The target was an ArnR1-like winged helix-turn-helix domain-containing protein from Methanothrix.

Target sequence: MRARRSKDQIIVEILNICEKGENLTNIVYRSSISFASIKAYLAVLMKNDLLIYQDGSPRIYKTTPKGLAMRDRLEGLHKLMEGLKI

Starting minibinder sequence: SDEEVVELMKSELQEMVRYDDKFDLEEYLERIKSRSSNEKLVSQFAPALRVYARTPPEDRREAVDELFQDLEDVGKQ

Structure prediction before any mutation:
């Protein structure tokens, strides 16, 4: 159980990692998620306007204000669920 | 120079993809550190090497392409 993260927990971690902007290499490194899986998460987050890709130099992914709000809501739900486990 | 370090990193990663040799991350990092005192380049490359080492061999070609792109960004700064 503790070796695997839920999809919601992974989303929170990515939104946290990208709060001030981060490149793909460091997102993969800090999240400890496979390259293929991280690209799928990033695509879904961008589709839902939770994350934005800034194509410049450097190329970075940055969490949007909507993404920060979603992060806060998911963290709150996660804390409630942890309190319900025995 | 910083450009020479970036080219060394690219050459080493290309050789690992081509030959699928056993990779010693710590030995490689020490070799790079011996050729450069640039902390910014090392701080970007160390995560890249650790990502490469954790990536299954079948996914490494795509990973190397992304690592190269991020390395080039650091080199332009």
């Amino acid at each position: 159980m503790r070796a695997r993260r839920s999809k919601d927990q992974i989303i929170v971690e990515i939104l946290n990692i990208c709060e001030k902007g981060e490149n793909l290499t460091n997102i993969v490194y800090r999240s400890s998620i496979s390259f293929a899986s991280i690209k799928a998460y990033l695509a879904v987050l961008m589709k839902n306007d939770l994350l934005i890709y800034q194509d410049g130099s450097p190329r970075i992914y940055k969490t949007t204000p909507k993404g920060l709000a979603m992060r806060d809501r998911l963290e709150g739900l996660h804390k409630l669920m942890e309190g319900l486990k025995i | 120079s910083d450009e020479e370090v970036v080219e060394l990193m690219k050459s080493e990663l290309q050789e690992m993809v081509r030959y699928d040799d056993k990779f010693d991350l710590e030995e490689y990092l020490e070799r790079i550190k011996s050729r450069s005192s640039n902390e910014k380049l090392v701080s970007q490359f160390a995560p890249a090497l650790r990502v490469y080492a954790r990536t299954p061999p079948e996914d490494r070609r795509e990973a190397v392409d992304e690592l190269f792109q991020d390395l080039e960004d650091v080199g332009k700064q």

All structures and effects reported here were computed with a structural model and, though plausible, have not been confirmed by experiment.

## Step 1: Q69W

The substitution Q69W, in helix 4 of the binder, was predicted to be tolerated, with binding about equal to that of the starting design. Q69 had rested against target R59. The tryptophan kept this contact and added a hydrogen bond to R59 through its own backbone, while binder R54 lost its hydrogen bond to the backbone of target Y29. An aromatic ring can lie favorably along an arginine, but here it brought no net benefit, and the starting design was retained.

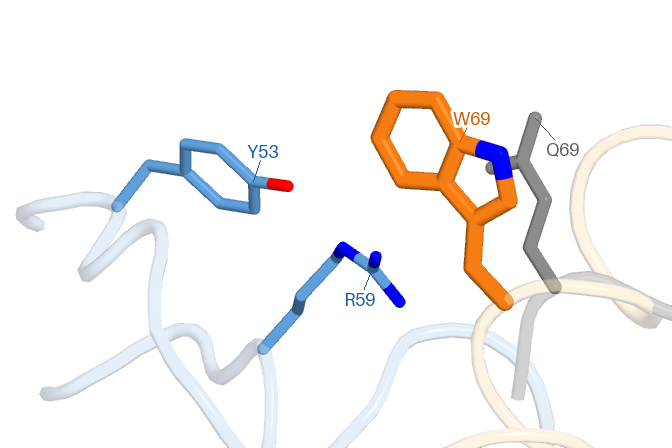
Q69W near target Y53 and R59, with the old side chain in gray, the new one in orange and the target's residues in blue. Throughout, dashed lines are the polar contacts of just the one model drawn; the discussion ignores those that don't recur across predictions.

## Step 2: A48Y, R54A and D70V

Computed binding went down when A48Y and R54A in helix 3 were combined with D70V in helix 4. Binder A48 had only grazed target T25, but the other two residues were closely engaged. R54 had lain against target Y29 and hydrogen-bonded to S32 and the backbone of V28 and Y29. D70 had contacted target N23, hydrogen-bonded to the side chain and backbone of T25, and formed a salt bridge with R59.

The variant could not be placed reliably on the target and was discarded. Alanine and valine side chains cannot form hydrogen bonds, which offered a likely explanation, although no single substitution could be blamed.

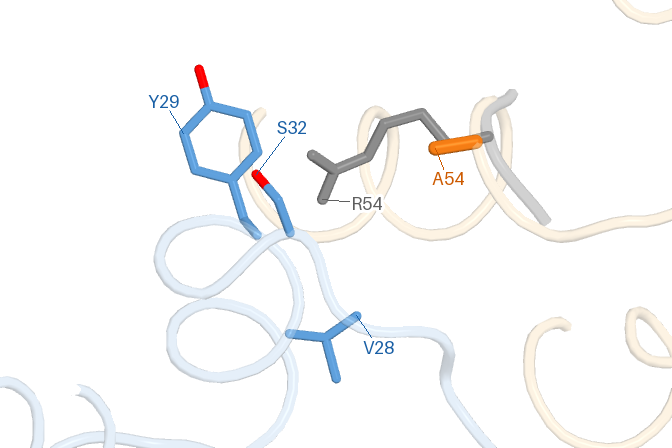
R54A beside target V28, Y29 and S32, with the variant overlaid on the earlier design's pose.

## Step 3: V51I, R54S and L67Y

Together, V51I and R54S in helix 3 and L67Y in helix 4 were predicted to be damaging. In the starting design, V51 sat among target V28, Y29 and F35, and L67 touched target T25. The new contacts were unknown because the variant's position was uncertain. Serine was probably too short to replace the hydrogen bonds of R54, and the larger residues at 51 and 67 may have crowded the interface. None was kept.

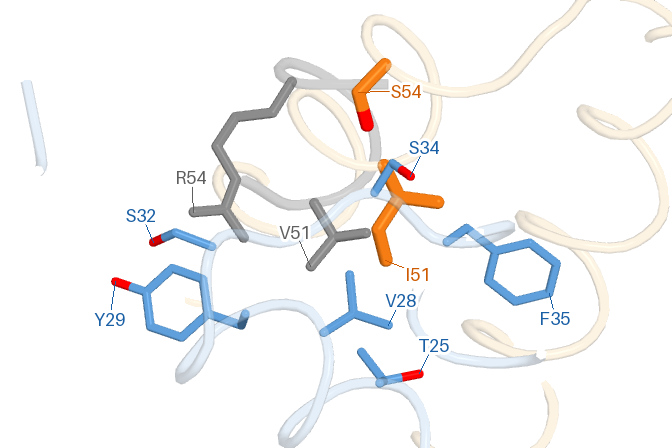
V51I and R54S with target T25, V28, Y29, S32 and F35.

## Step 4: D73Q

Predicted binding was weaker with D73Q alone, in helix 4. The aspartate had met a target loop, touching P58 and engaging R59 through both a salt bridge and a hydrogen bond to its backbone. No dependable arrangement emerged for the variant. Glutamine can still form hydrogen bonds but is longer and uncharged, so the result suggested that the negative charge, the short reach or both mattered beside R59. D73 was retained.

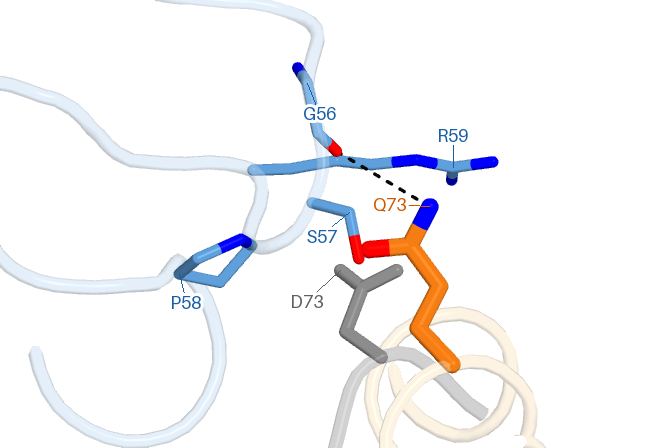
D73Q next to target G56, S57, P58 and R59.

## Step 5: E62R, D70V and D73Y

Replacing three acidic residues of helix 4 through E62R, D70V and D73Y lowered computed binding. Binder E62 had formed a salt bridge with target K39, as D70 and D73 had with target R59. The model gave no trustworthy placement for the variant. Removing these negative charges, and introducing a positive one near K39, plausibly spoiled the match to this basic surface, though the individual effects were not separated. The starting design remained the best design so far.

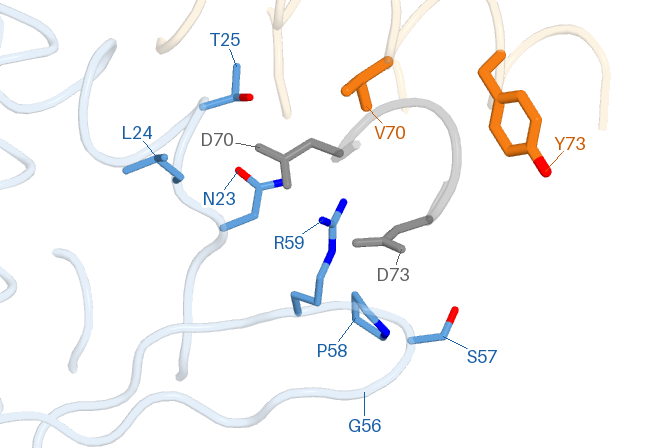
D70V and D73Y, superimposed on the earlier design's pose, with target N23 to T25 and G56 to R59.

## Step 6: V51L

The conservative substitution V51L in helix 3 was predicted to be damaging and was not adopted. Valine had fitted against target V28, Y29 and F35, whereas the leucine variant had no well-defined bound position. Leucine is also hydrophobic, but it is longer and branches farther from the backbone. The site therefore appeared to be sensitive to size and shape.

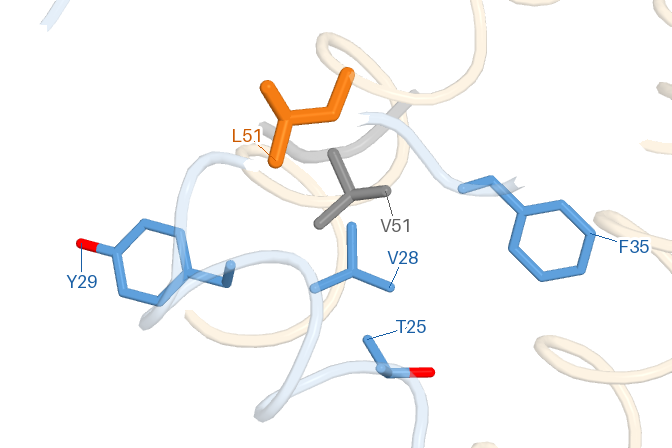
V51L among target T25, V28, Y29 and F35.

## Step 7: A63V, L67T and D70Y

The helix 4 combination A63V, L67T and D70Y gave weaker predicted binding than the starting design. Binder A63 had touched target F35, while L67 and D70 both met target T25. The variant's contacts could not be assigned with confidence. A bulky tyrosine was unlikely to reproduce the hydrogen bonds of D70, and threonine offered less nonpolar surface than leucine, but any of the three changes could have contributed. The set was dropped.

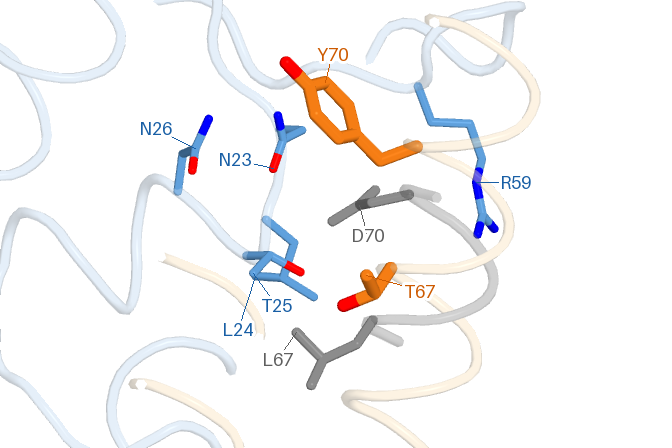
D70Y and L67T near target N23, L24, T25, N26 and R59.

## Step 8: P47S

Computed binding went up sharply with P47S in helix 3. Proline and serine both lay against target Y29, so the contacts at this position did not explain the gain. Proline lacks a backbone amide hydrogen and restricts helical geometry, and its removal may have let helix 3 settle better against the target. This variant became the best design so far.

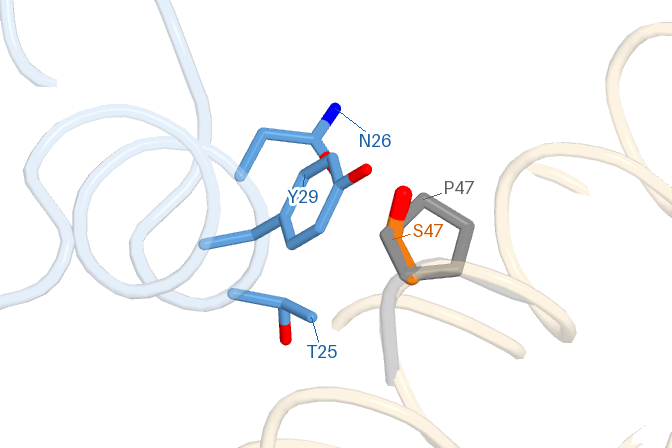
P47S beside target T25, N26 and Y29.

## Step 9: D70L

Made in the design carrying P47S, D70L in helix 4 was predicted to be severely damaging. In that design, D70 contacted target N23 and T25 and hydrogen-bonded to the T25 side chain and the backbone of L24 and T25. With leucine, the binder could no longer be positioned reliably.

This step isolated position 70. A carboxylate is well suited to accepting hydrogen bonds from backbone amides and a threonine hydroxyl, and a nonpolar group of similar size probably left those partners unsatisfied. D70 was kept.

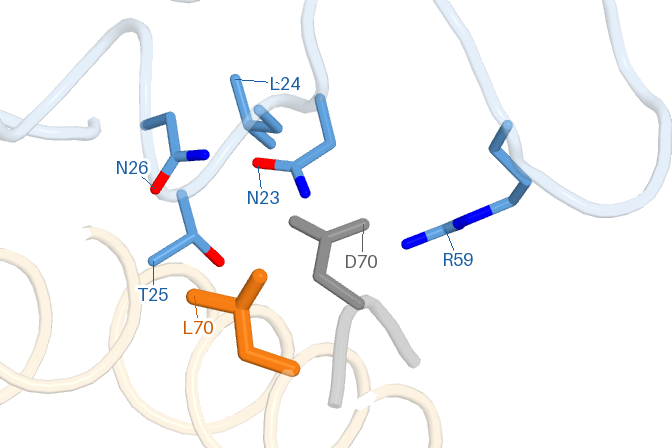
D70L laid over the earlier design's pose, with target N23 to N26 and R59.

## Step 10: A48G, R54G and V74F

Predicted binding was much weaker after A48G and R54G in helix 3 and V74F in helix 4. Binder A48 and V74 had made only glancing contact with target T25 and N23, respectively, whereas R54 had hydrogen-bonded to target V28, Y29 and S32. No convincing complex was obtained. Loss of the arginine was a likely cause, but the glycines could also have destabilized the helix, and the phenylalanine may not have fitted. The variant was set aside.

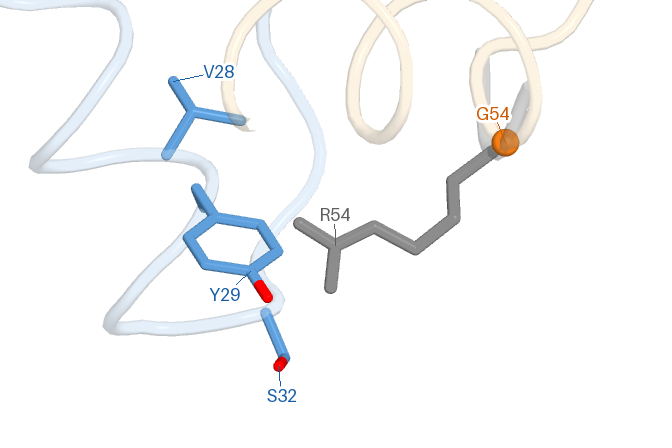
R54G with target V28, Y29 and S32.

## Step 11: A63L

A63L, in helix 4, was predicted to be advantageous. Like alanine, the leucine contacted target F35, and its larger hydrophobic side chain probably covered the aromatic ring more fully. Neighboring contacts shifted as well. Binder E62 gained packing against target F35 and K39, while binder V51 lost contact with F35 and binder E66 lost its salt bridge to K39. A63L was carried forward with P47S in the best design so far.

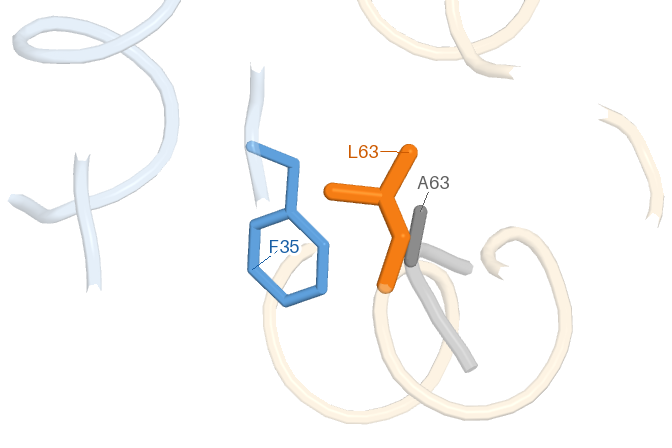
A63L beside target F35.

## Step 12: E62F, L67N and Q69W

Computed binding fell steeply with E62F, L67N and Q69W, all in helix 4. Binder E62 had contacted target F35 and paired with the charge of K39, L67 had touched target T25, and Q69 had met target R59 through packing and a backbone hydrogen bond. How the variant would sit on the target was unresolved. Because Q69W alone had been tolerated in the starting design, suspicion fell on the lost charge at 62, the polar replacement at 67, or both. None of the three was kept.

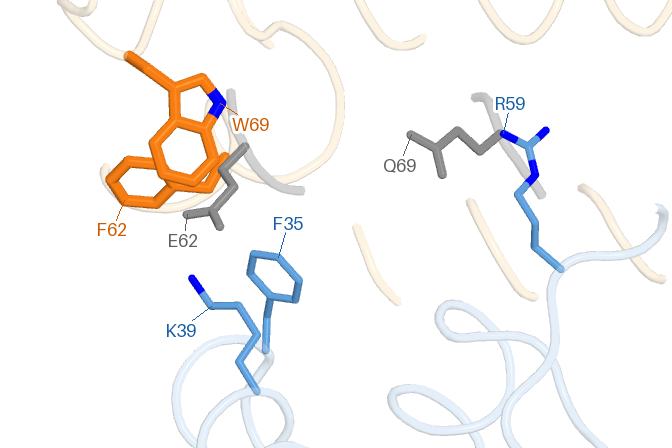
E62F and Q69W with target F35, K39 and R59, after overlay of the variant on the earlier design's pose.

## Step 13: S43L

Predicted binding was essentially unchanged by S43L in helix 3. Neither serine nor leucine made a persistent contact with the target, so the added hydrophobic surface apparently had nothing to engage. The best design so far kept S43.

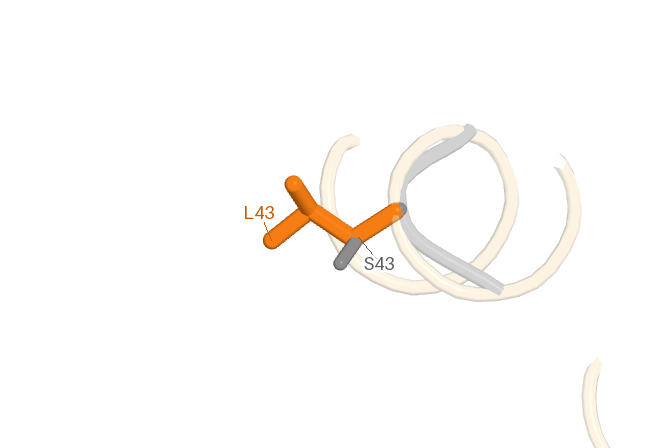
S43L, with no target residue near enough to be drawn.

## Step 14: S47I, R50T and Q69L

With S47I and R50T in helix 3 and Q69L in helix 4, predicted binding was stronger. Binder positions 47 and 50 both stayed against target Y29, and L69 still lay along target R59 but lacked the backbone hydrogen bond made by Q69. Elsewhere, binder Q44 lost its hydrogen bond to target N23, and binder K76 came close to R59, another positive charge.

Isoleucine and threonine may have given the Y29 ring a better-fitting surface, outweighing these apparent costs, but this step did not separate the three substitutions. All were carried forward, together with A63L.

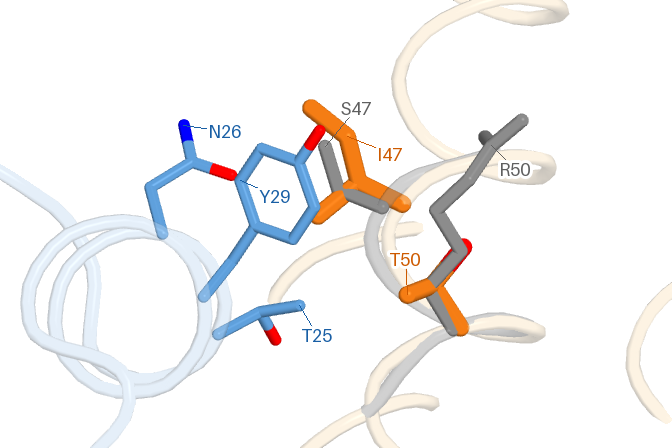
S47I and R50T near target T25, N26 and Y29.

## Step 15: M9A, D65E and K76A

The combination of M9A in helix 1 with D65E and K76A in helix 4 was predicted to be tolerated, without a gain. Binder positions 9 and 65 had no stable contact with the target before or after. K76A removed the positive charge near target R59, and the flat result suggested that this repulsion was minor, unless the other substitutions offset its relief. The changes were not adopted.

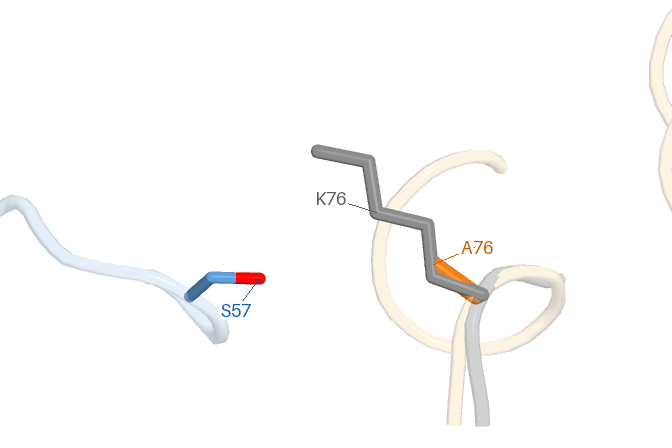
K76A with target S57.

## Step 16: L69Q

Restoring the original glutamine in helix 4 through L69Q left computed binding about level. Q69 kept the contact with target R59 and regained its backbone hydrogen bond, and binder K76 was no longer close to R59. This reversal implied that the gain in step 14 came mainly from S47I, R50T or both. The best design so far stayed as it was, with L69.

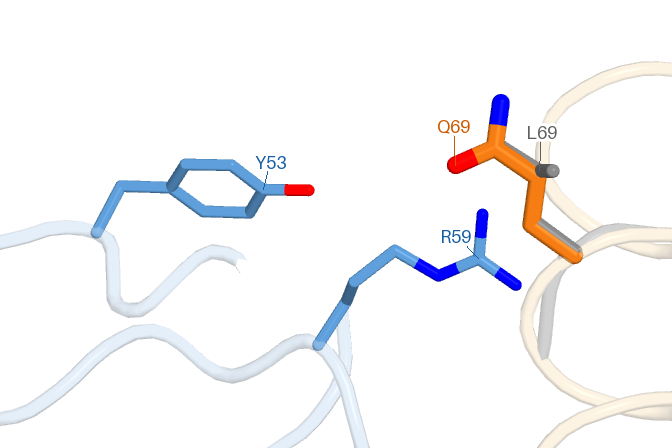
L69Q near target Y53 and R59.

## The best design and what the predictions favored

The best design overall came from step 14. It carried P47I, R50T, A63L and Q69L relative to the starting design, and its predicted binding was far stronger, with a confidently modelled interface.

Final sequence: SDEEVVELMKSELQEMVRYDDKFDLEEYLERIKSRSSNEKLVSQFAIALTVYARTPPEDRRELVDELFLDLEDVGKQ

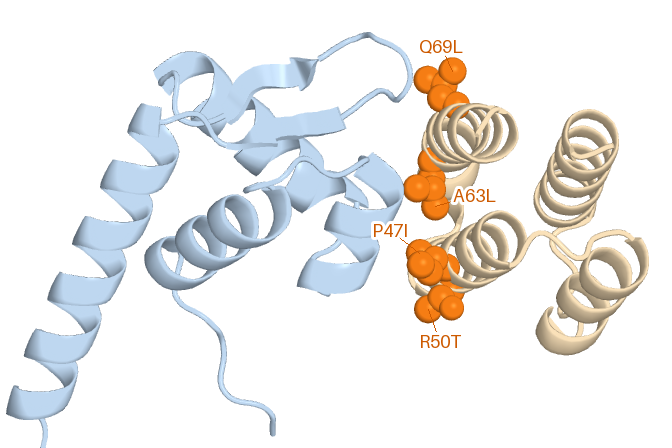
The whole final complex, with the target in pale blue, the binder in pale orange and the side chains that differ from the start as orange spheres.

The predictions favored a binder whose helices 3 and 4 covered the target's aromatic residues Y29 and F35. Around Y29, they preferred serine to proline at binder position 47, and then the pairing of isoleucine at 47 with threonine at 50. Compact valine suited position 51, against target V28 and Y29, while the larger leucine suited position 63, against F35. Binder R54 still lay on Y29 and hydrogen-bonded to its backbone.

Acidic side chains were favored along helix 4. The clearest cases were D70, hydrogen-bonded to target T25, and D73, paired with target R59. Binder E62, paired with target K39, also appeared worth keeping, as did R54 and the nonpolar L67, although these were changed only in combinations. Binder Q44, E66 and E72 contacted the target in the final model but were never varied, and positions 43 and 69 accepted the single substitutions tried.

The predictions thus argued against proline at 47, leucine at 51 and the loss of either aspartate at 70 or 73. They favored keeping the polar anchors intact while refining the packing around target Y29 and F35.